# Substitutions in a helical minibinder against ARL3

The target was ADP-ribosylation factor-like protein 3 (ARL3): MGEAPKGLLSVMQKLKGSTELELRIVLLGLDNAGKTTLLKCLASEDVNTITPTQGFNIKSVASHGMKLNVWDIGGQRKIRPFWKKYLENTDLLVYVIDSADKKRFEETGLELSELTDEENLAGVPILIFANKQDLGTASPASEIAEGLNLHTYRDRVWQIQACSAVTGEGVQDGMNWICNNLVKKK

The starting binder had 87 residues: SSEREKRFSRLAMKVLEEFQEDYDEIQEYIEKYNASDEIKRLAKEFYPDIQYLFELFLMGDEEEMEKLIKRLARLLEKIERLIEEEQ

Here is the predicted structure of the unmutated complex.
Amino acid sequence: MGEAPKGLLSVMQKLKGSTELELRIVLLGLDNAGKTTLLKCLASEDVNTITPTQGFNIKSVASHGMKLNVWDIGGQRKIRPFWKKYLENTDLLVYVIDSADKKRFEETGLELSELTDEENLAGVPILIFANKQDLGTASPASEIAEGLNLHTYRDRVWQIQACSAVTGEGVQDGMNWICNNLVKKK
Amino acid sequence: SSEREKRFSRLAMKVLEEFQEDYDEIQEYIEKYNASDEIKRLAKEFYPDIQYLFELFLMGDEEEMEKLIKRLARLLEKIERLIEEEQ
Repeated sequence: MGEAPKGLLSVMQKLKGSTELELRIVLLGLDNAGKTTLLKCLASEDVNTITPTQGFNIKSVASHGMKLNVWDIGGQRKIRPFWKKYLENTDLLVYVIDSADKKRFEETGLELSELTDEENLAGVPILIFANKQDLGTASPASEIAEGLNLHTYRDRVWQIQACSAVTGEGVQDGMNWICNNLVKKK
Repeated sequence: SSEREKRFSRLAMKVLEEFQEDYDEIQEYIEKYNASDEIKRLAKEFYPDIQYLFELFLMGDEEEMEKLIKRLARLLEKIERLIEEEQ
């Protein structure tokens, strides 16, 4: 009569691995950029059924024979210093920008620049969603790309995608880019 | 070592992913069926503990993580058993 395995590693061993290729996408961006709504769109889910009150969100999306684990950890200032811990093992970064919040473009540009300087993200593809394009005050994705100096990303695959998480426009184009670039990395 | 930290991080993130999927499935069950008050009560305990597990991961508190993972596993087993009894 044996006892159950002890310790953290033993408990984790009870979790069986999938035969599918599992990849991790980290969804970052400032608070109120629309990350939660975008996550639901990426997961093809009803926006009314999976909204936690606070904290982080994880959703699994099956696409192109892959299991994509999408992590939304919030963009609140107190959580940003902890982003380093889960940047390890990131296969692709999705960075979400509120295209209509011009007051915070400098702030979001600094956060993105710090992320691209992280060694844990070296060579990791980045998709930037220029979100909230349904708003009349939204800046075009080309102006955001210019303001972020994306052309300086020489040793990294990147794309900027105009989208609206609330209407769904542009979100599937972003998903297609994600899946195509995850496969190239593997 | 750096390799131990990377392996630990991968395993911890995997555990968080699995528990979150379990919670989502439980919520789908609750929404589709007239789940008992006991299942609803246990699900309300389950979600905050997943959030706290993430906080412990960020702090690197492996001992408390182990305790919380075992608690979450027991909660999940109890919820699954109750769901089977309702069906």

The site included an aromatic patch formed by target Phe56, Trp71, Phe82 and Tyr86, bordered by polar residues such as Glu22, Arg24, Lys67 and Asn89. The binder's first two helices covered this surface, while its first and third met the target's N-terminal helix around Leu8 and Met12.

Every structure and binding outcome here came from computation, with nothing measured in the laboratory. Each variant was compared with its parent, the best design up to that point.

## 1. E17D

This variant was predicted to bind much more weakly and was dropped. In the binder's first helix, Glu17 had lain against target Ile58, Asn69 and Trp71, with a hydrogen bond to Trp71 and a salt bridge to Arg24. With aspartate, the binder could not be placed reliably. Since the charge was unchanged, the shorter reach probably mattered.

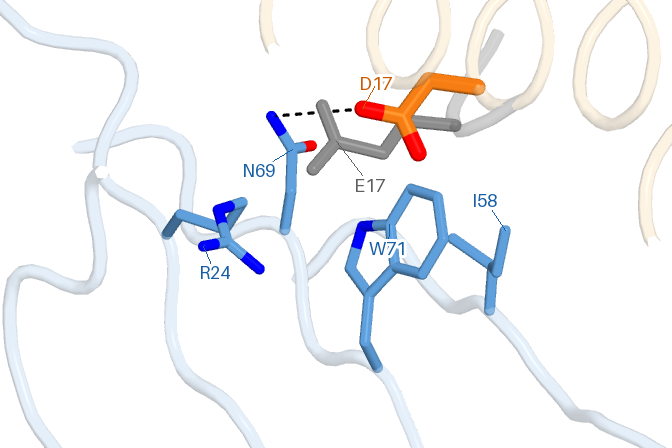
E17D, with the old side chain in gray, the new one in orange, and target Arg24, Ile58, Asn69 and Trp71 in blue. The close-ups each come from a single predicted structure, whose polar contacts are dashed; some don't hold up in repeat predictions, and the text doesn't count them.

## 2. S9I

Predicted binding became tighter, and S9I was carried forward. Ser9, in the first helix, had only grazed target Lys85, Glu88 and Asn89, whereas isoleucine rested against Tyr86. The larger nonpolar side chain plausibly buried more surface. Elsewhere, binder Lys6 reached target Glu88, and binder Phe57 replaced Phe54 against target Tyr86.

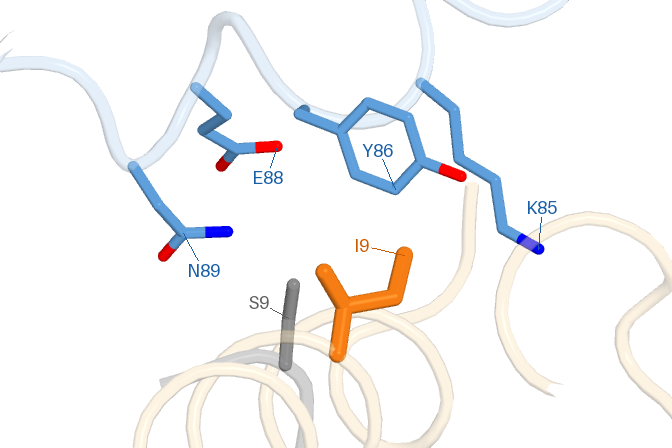
S9I beside target Lys85, Tyr86, Glu88 and Asn89.

## 3. V15I

The variant was predicted to bind about as tightly as the parent, which was retained. Binder Val15 had touched Val11 and Met12 on the target's N-terminal helix, but isoleucine found no lasting partner. That packing apparently contributed little.

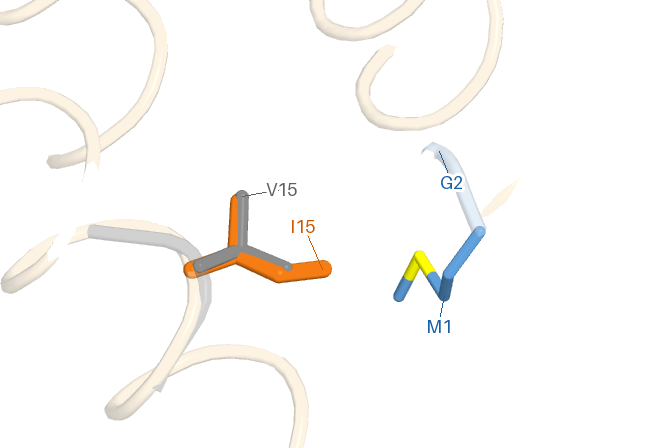
V15I near target Met1 and Gly2, with the old binder laid onto the new pose.

## 4. E17S

Serine made predicted binding far weaker, so Glu17 stayed. No dependable model of the complex emerged. Small and uncharged, serine presumably could not reproduce glutamate's packing across target Ile58, Asn69 and Trp71 or its polar bonds. As with aspartate, insufficient length was a likely cause.

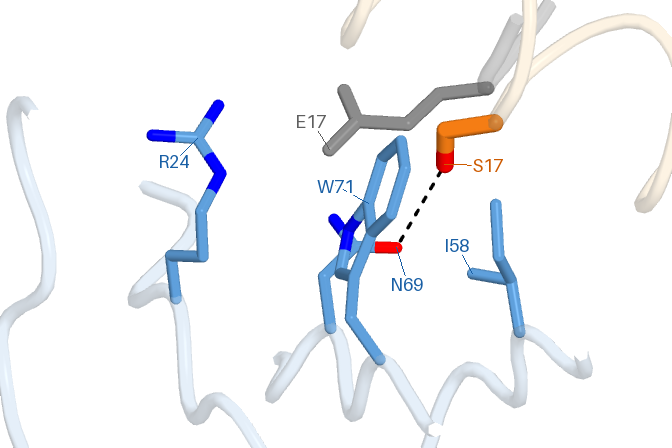
E17S with target Arg24, Ile58, Asn69 and Trp71.

## 5. I9D, M13V and V15W

Together these substitutions were predicted to weaken binding greatly, and none was kept. In the parent, binder Ile9 had met target Tyr86, Met13 had lain across target Arg24, Trp71 and Tyr86, and Val15 had faced the target's N-terminal helix. The variant's position was uncertain. Added charge, lost reach or extra bulk could each have been responsible.

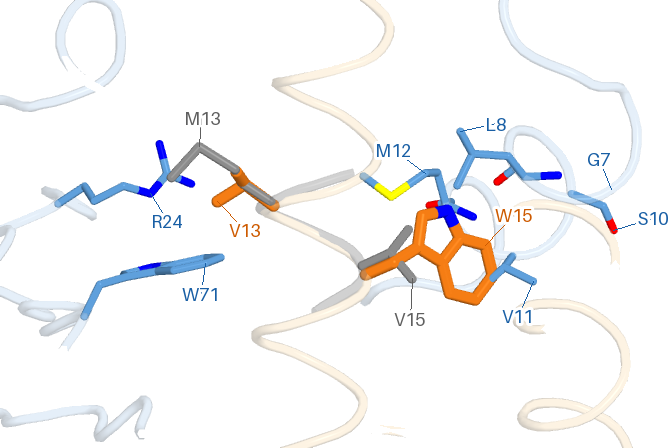
M13V and V15W laid onto the parent's pose, near target Leu8, Val11, Met12, Arg24 and Trp71.

## 6. F19W, E21K and L58Y

This variant was predicted to bind far more weakly and was discarded, having no well-defined bound arrangement. E21K reversed a charge that had paired with target Lys67. L58Y enlarged a second-helix residue that had fitted against target Phe82 and Tyr86. Binder Phe19 had lacked a regular contact, but none of the substitutions could be blamed or cleared individually.

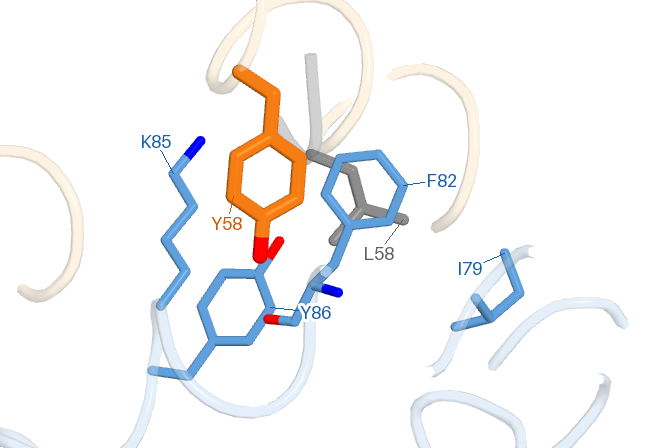
L58Y laid onto the parent's pose, among target Ile79, Phe82, Lys85 and Tyr86.

## 7. M13Q

The glutamine variant was predicted to bind much more tightly and became the parent. Like methionine, binder Gln13 lay against target Arg24 and Trp71. It gave up Tyr86 but formed hydrogen bonds to Asn89 and the backbone of Glu88. An amide on a chain of similar length probably suited this boundary between aromatic and polar surface.

The binder also shifted, bringing its Leu16 onto target Phe56 and its Phe54 back onto target Tyr86. Binder Glu17 lost its salt bridge to target Arg24, suggesting that this pairing was dispensable.

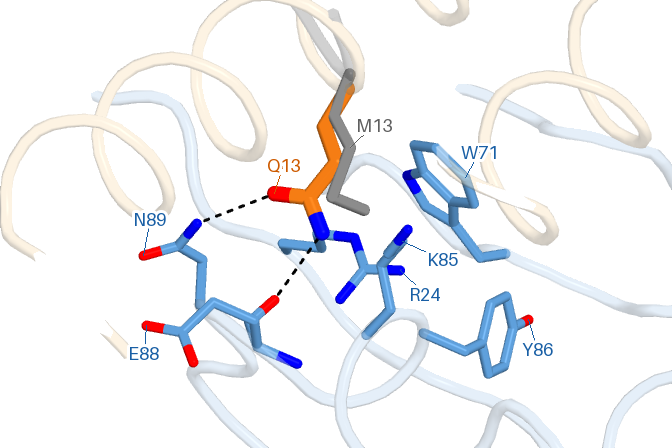
M13Q amid target Arg24, Trp71, Tyr86, Glu88 and Asn89.

## 8. K14W, E17H and F19W

Modelled binding was much weaker, and the parent stood. K14W removed the charge behind a salt bridge to target Glu22, E17H replaced the hydrogen-bond partner of target Asn69 and Trp71, and F19W enlarged a residue that now touched target Met12. No trustworthy complex resulted. This fitted the earlier sensitivity of position 17 without isolating it.

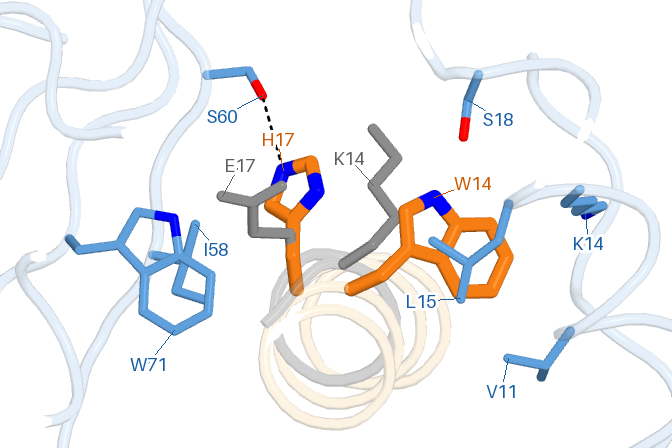
E17H and K14W near target Leu15, Ile58, Ser60 and Trp71.

## 9. E17H, L58F and K70N

This combination was also predicted to bind far more weakly and was set aside. Besides replacing Glu17, it put a rigid ring where binder Leu58 had met target Ile79 and Phe82. Lys70, in the third helix, had scarcely reached target Lys6. The new contacts could not be assigned, although losing Glu17 was again a plausible cause.

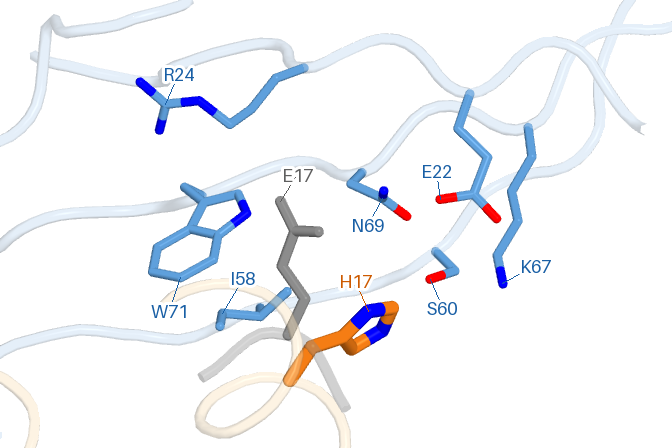
E17H with target Glu22, Arg24, Ile58, Asn69 and Trp71.

## 10. Q20S, Y23H and F57W

The variant was predicted to bind more tightly, and all three substitutions entered the parent. In the second helix, Trp57 kept phenylalanine's packing and backbone hydrogen bond with target Lys85 while also reaching Trp71 and Tyr86. Binder Ser20 touched target Ile58 as glutamine had, and position 23 had no consistent partner before or after.

The broader indole ring probably covered the aromatic patch better. However, the pose shifted and F57W was never tested alone, so the gain belonged to the set.

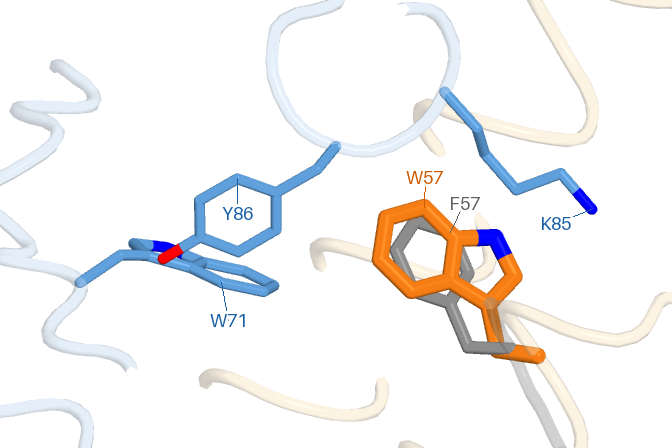
F57W against target Trp71, Lys85 and Tyr86.

## 11. K70Y

Predicted binding was essentially unchanged, and the substitution was not adopted. Binder Lys70 had merely brushed target Gly7, while tyrosine leaned on Pro5 and Leu8. Meanwhile, binder Leu11 lost contact with target Met12. The changes may have cancelled, or packing on this target helix may have counted for little.

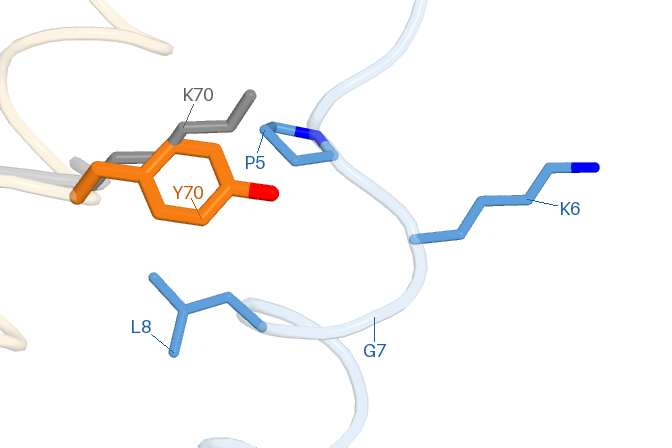
K70Y beside target Pro5, Lys6, Gly7 and Leu8.

## 12. E18F, I69M and K70P

Much weaker binding was predicted, leaving the parent in place. Binder Glu18 had sat near the similarly charged target Glu22, Ile69 had touched target Leu8, and Lys70 had made only marginal contact. The variant could not be positioned with confidence. Proline lacks a backbone amide hydrogen and may have disrupted the third helix, though the other substitutions could have contributed.

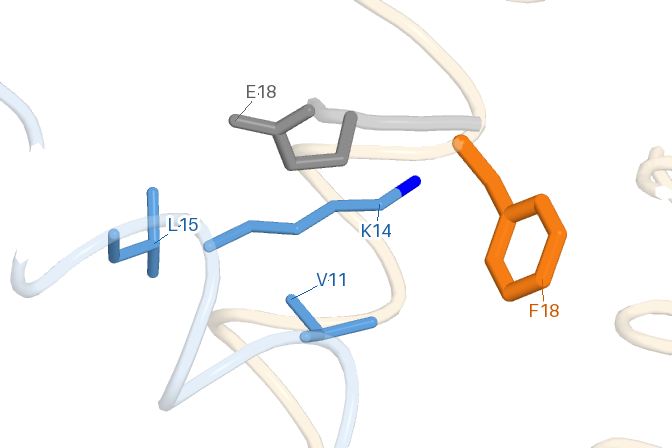
E18F laid onto the parent's pose, near target Val11, Lys14 and Leu15.

## 13. E18Y, K70Y and A73I

This variant was predicted to bind about as well as the parent and was not carried forward. Binder Tyr18 removed the like-charge pairing with target Glu22 but only skimmed that residue and Lys67. Neither Tyr70 nor Ile73 engaged the target consistently. As the pose shifted, binder Glu21 gained a hydrogen bond to target Ser60 and binder Leu11 left target Met12, with no evident net benefit.

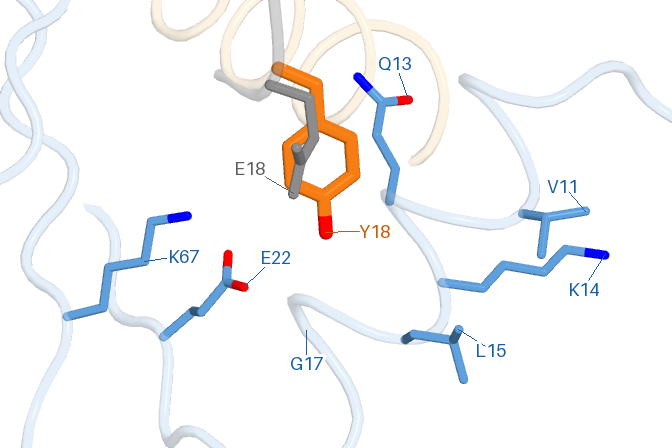
E18Y near target Lys14, Leu15, Glu22 and Lys67.

## 14. I9Q, K14N and I69V

Computed binding was far weaker, and the set was rejected. Binder Gln9 hardly reached target Lys85 and Glu88, where isoleucine had packed, and Asn14 lost the salt bridge to target Glu22. Binder Val69 kept target Leu8 and added Val11. Elsewhere, binder Ser20 and Phe54 came away from target Ile58 and Tyr86, respectively. These losses probably outweighed the added contact, though their shares were unknown.

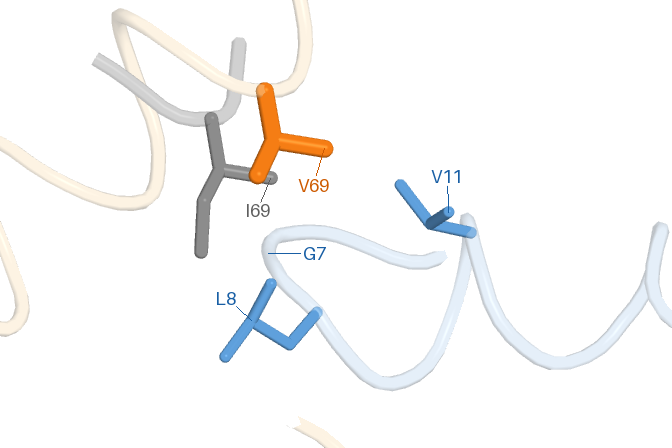
I69V with target Gly7, Leu8 and Val11.

## 15. R7E

The charge reversal left predicted binding about the same, and Arg7 was retained. Neither side chain at this first-helix position made a persistent target contact, which likely explained the tolerance.

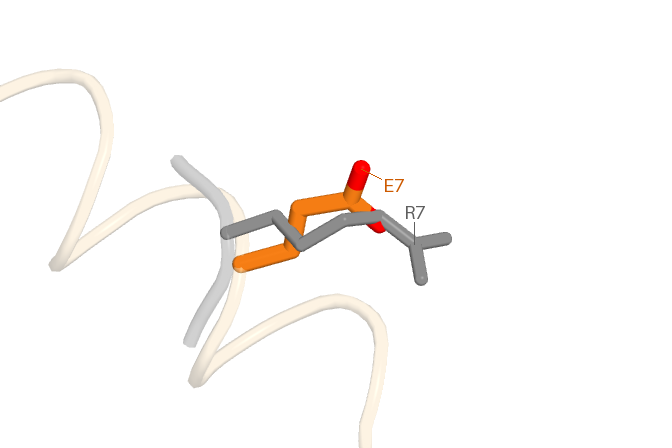
R7E, with no target residue close enough to be drawn.

## 16. I9F

The phenylalanine variant was predicted to bind more weakly, so Ile9 stayed. Isoleucine had nestled against target Lys85 and Glu88, but the ring made only glancing contact with Lys85. Binder Trp57 and Leu58 both lost their backbone hydrogen bonds to that lysine, although Leu58 gained target Tyr86. The ring was perhaps too bulky for this spot and unsettled the neighboring helix's contacts.

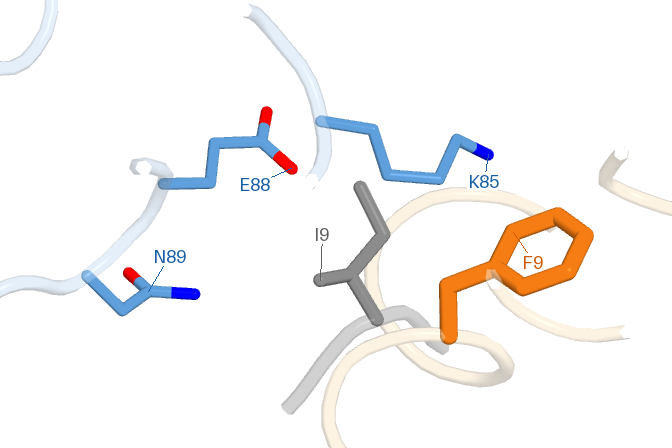
I9F beside target Lys85, Glu88 and Asn89.

## The final design and the target's preferences

The best design was variant 10, which carried S9I, M13Q, Q20S, Y23H and F57W: SSEREKRFIRLAQKVLEEFSEDHDEIQEYIEKYNASDEIKRLAKEFYPDIQYLFELWLMGDEEEMEKLIKRLARLLEKIERLIEEEQ

Its interface was modelled with confidence, and it was predicted to bind much more tightly than the starting binder.

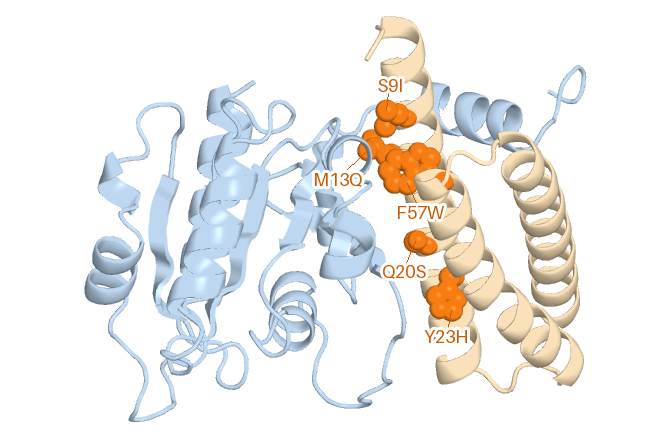
The final complex, with the target in pale blue, the binder in pale orange and side chains that differ from the start as orange spheres.

In the binder's first helix, the predictions favored a medium-sized nonpolar isoleucine at position 9, a glutamine at 13 that hydrogen-bonded to target Glu88 and Asn89, and a glutamate at 17 long enough to reach target Asn69 and Trp71. In the second helix, the favored design covered the aromatic patch with hydrophobic Phe54, Trp57 and Leu58 and made backbone hydrogen bonds to target Lys85. At the rim, binder Lys14, Glu21 and Asp24 complemented target Glu22, Lys67 and Lys59, respectively. The second-helix and rim residues were not tested individually.

The predictions argued most strongly against replacing binder Glu17. They also disfavored phenylalanine at position 9 and, with less certain attribution, sets that removed rim salt bridges, put an aromatic ring at 58 or placed proline in the third helix. Extra bulk facing the target's N-terminal helix brought no predicted gain.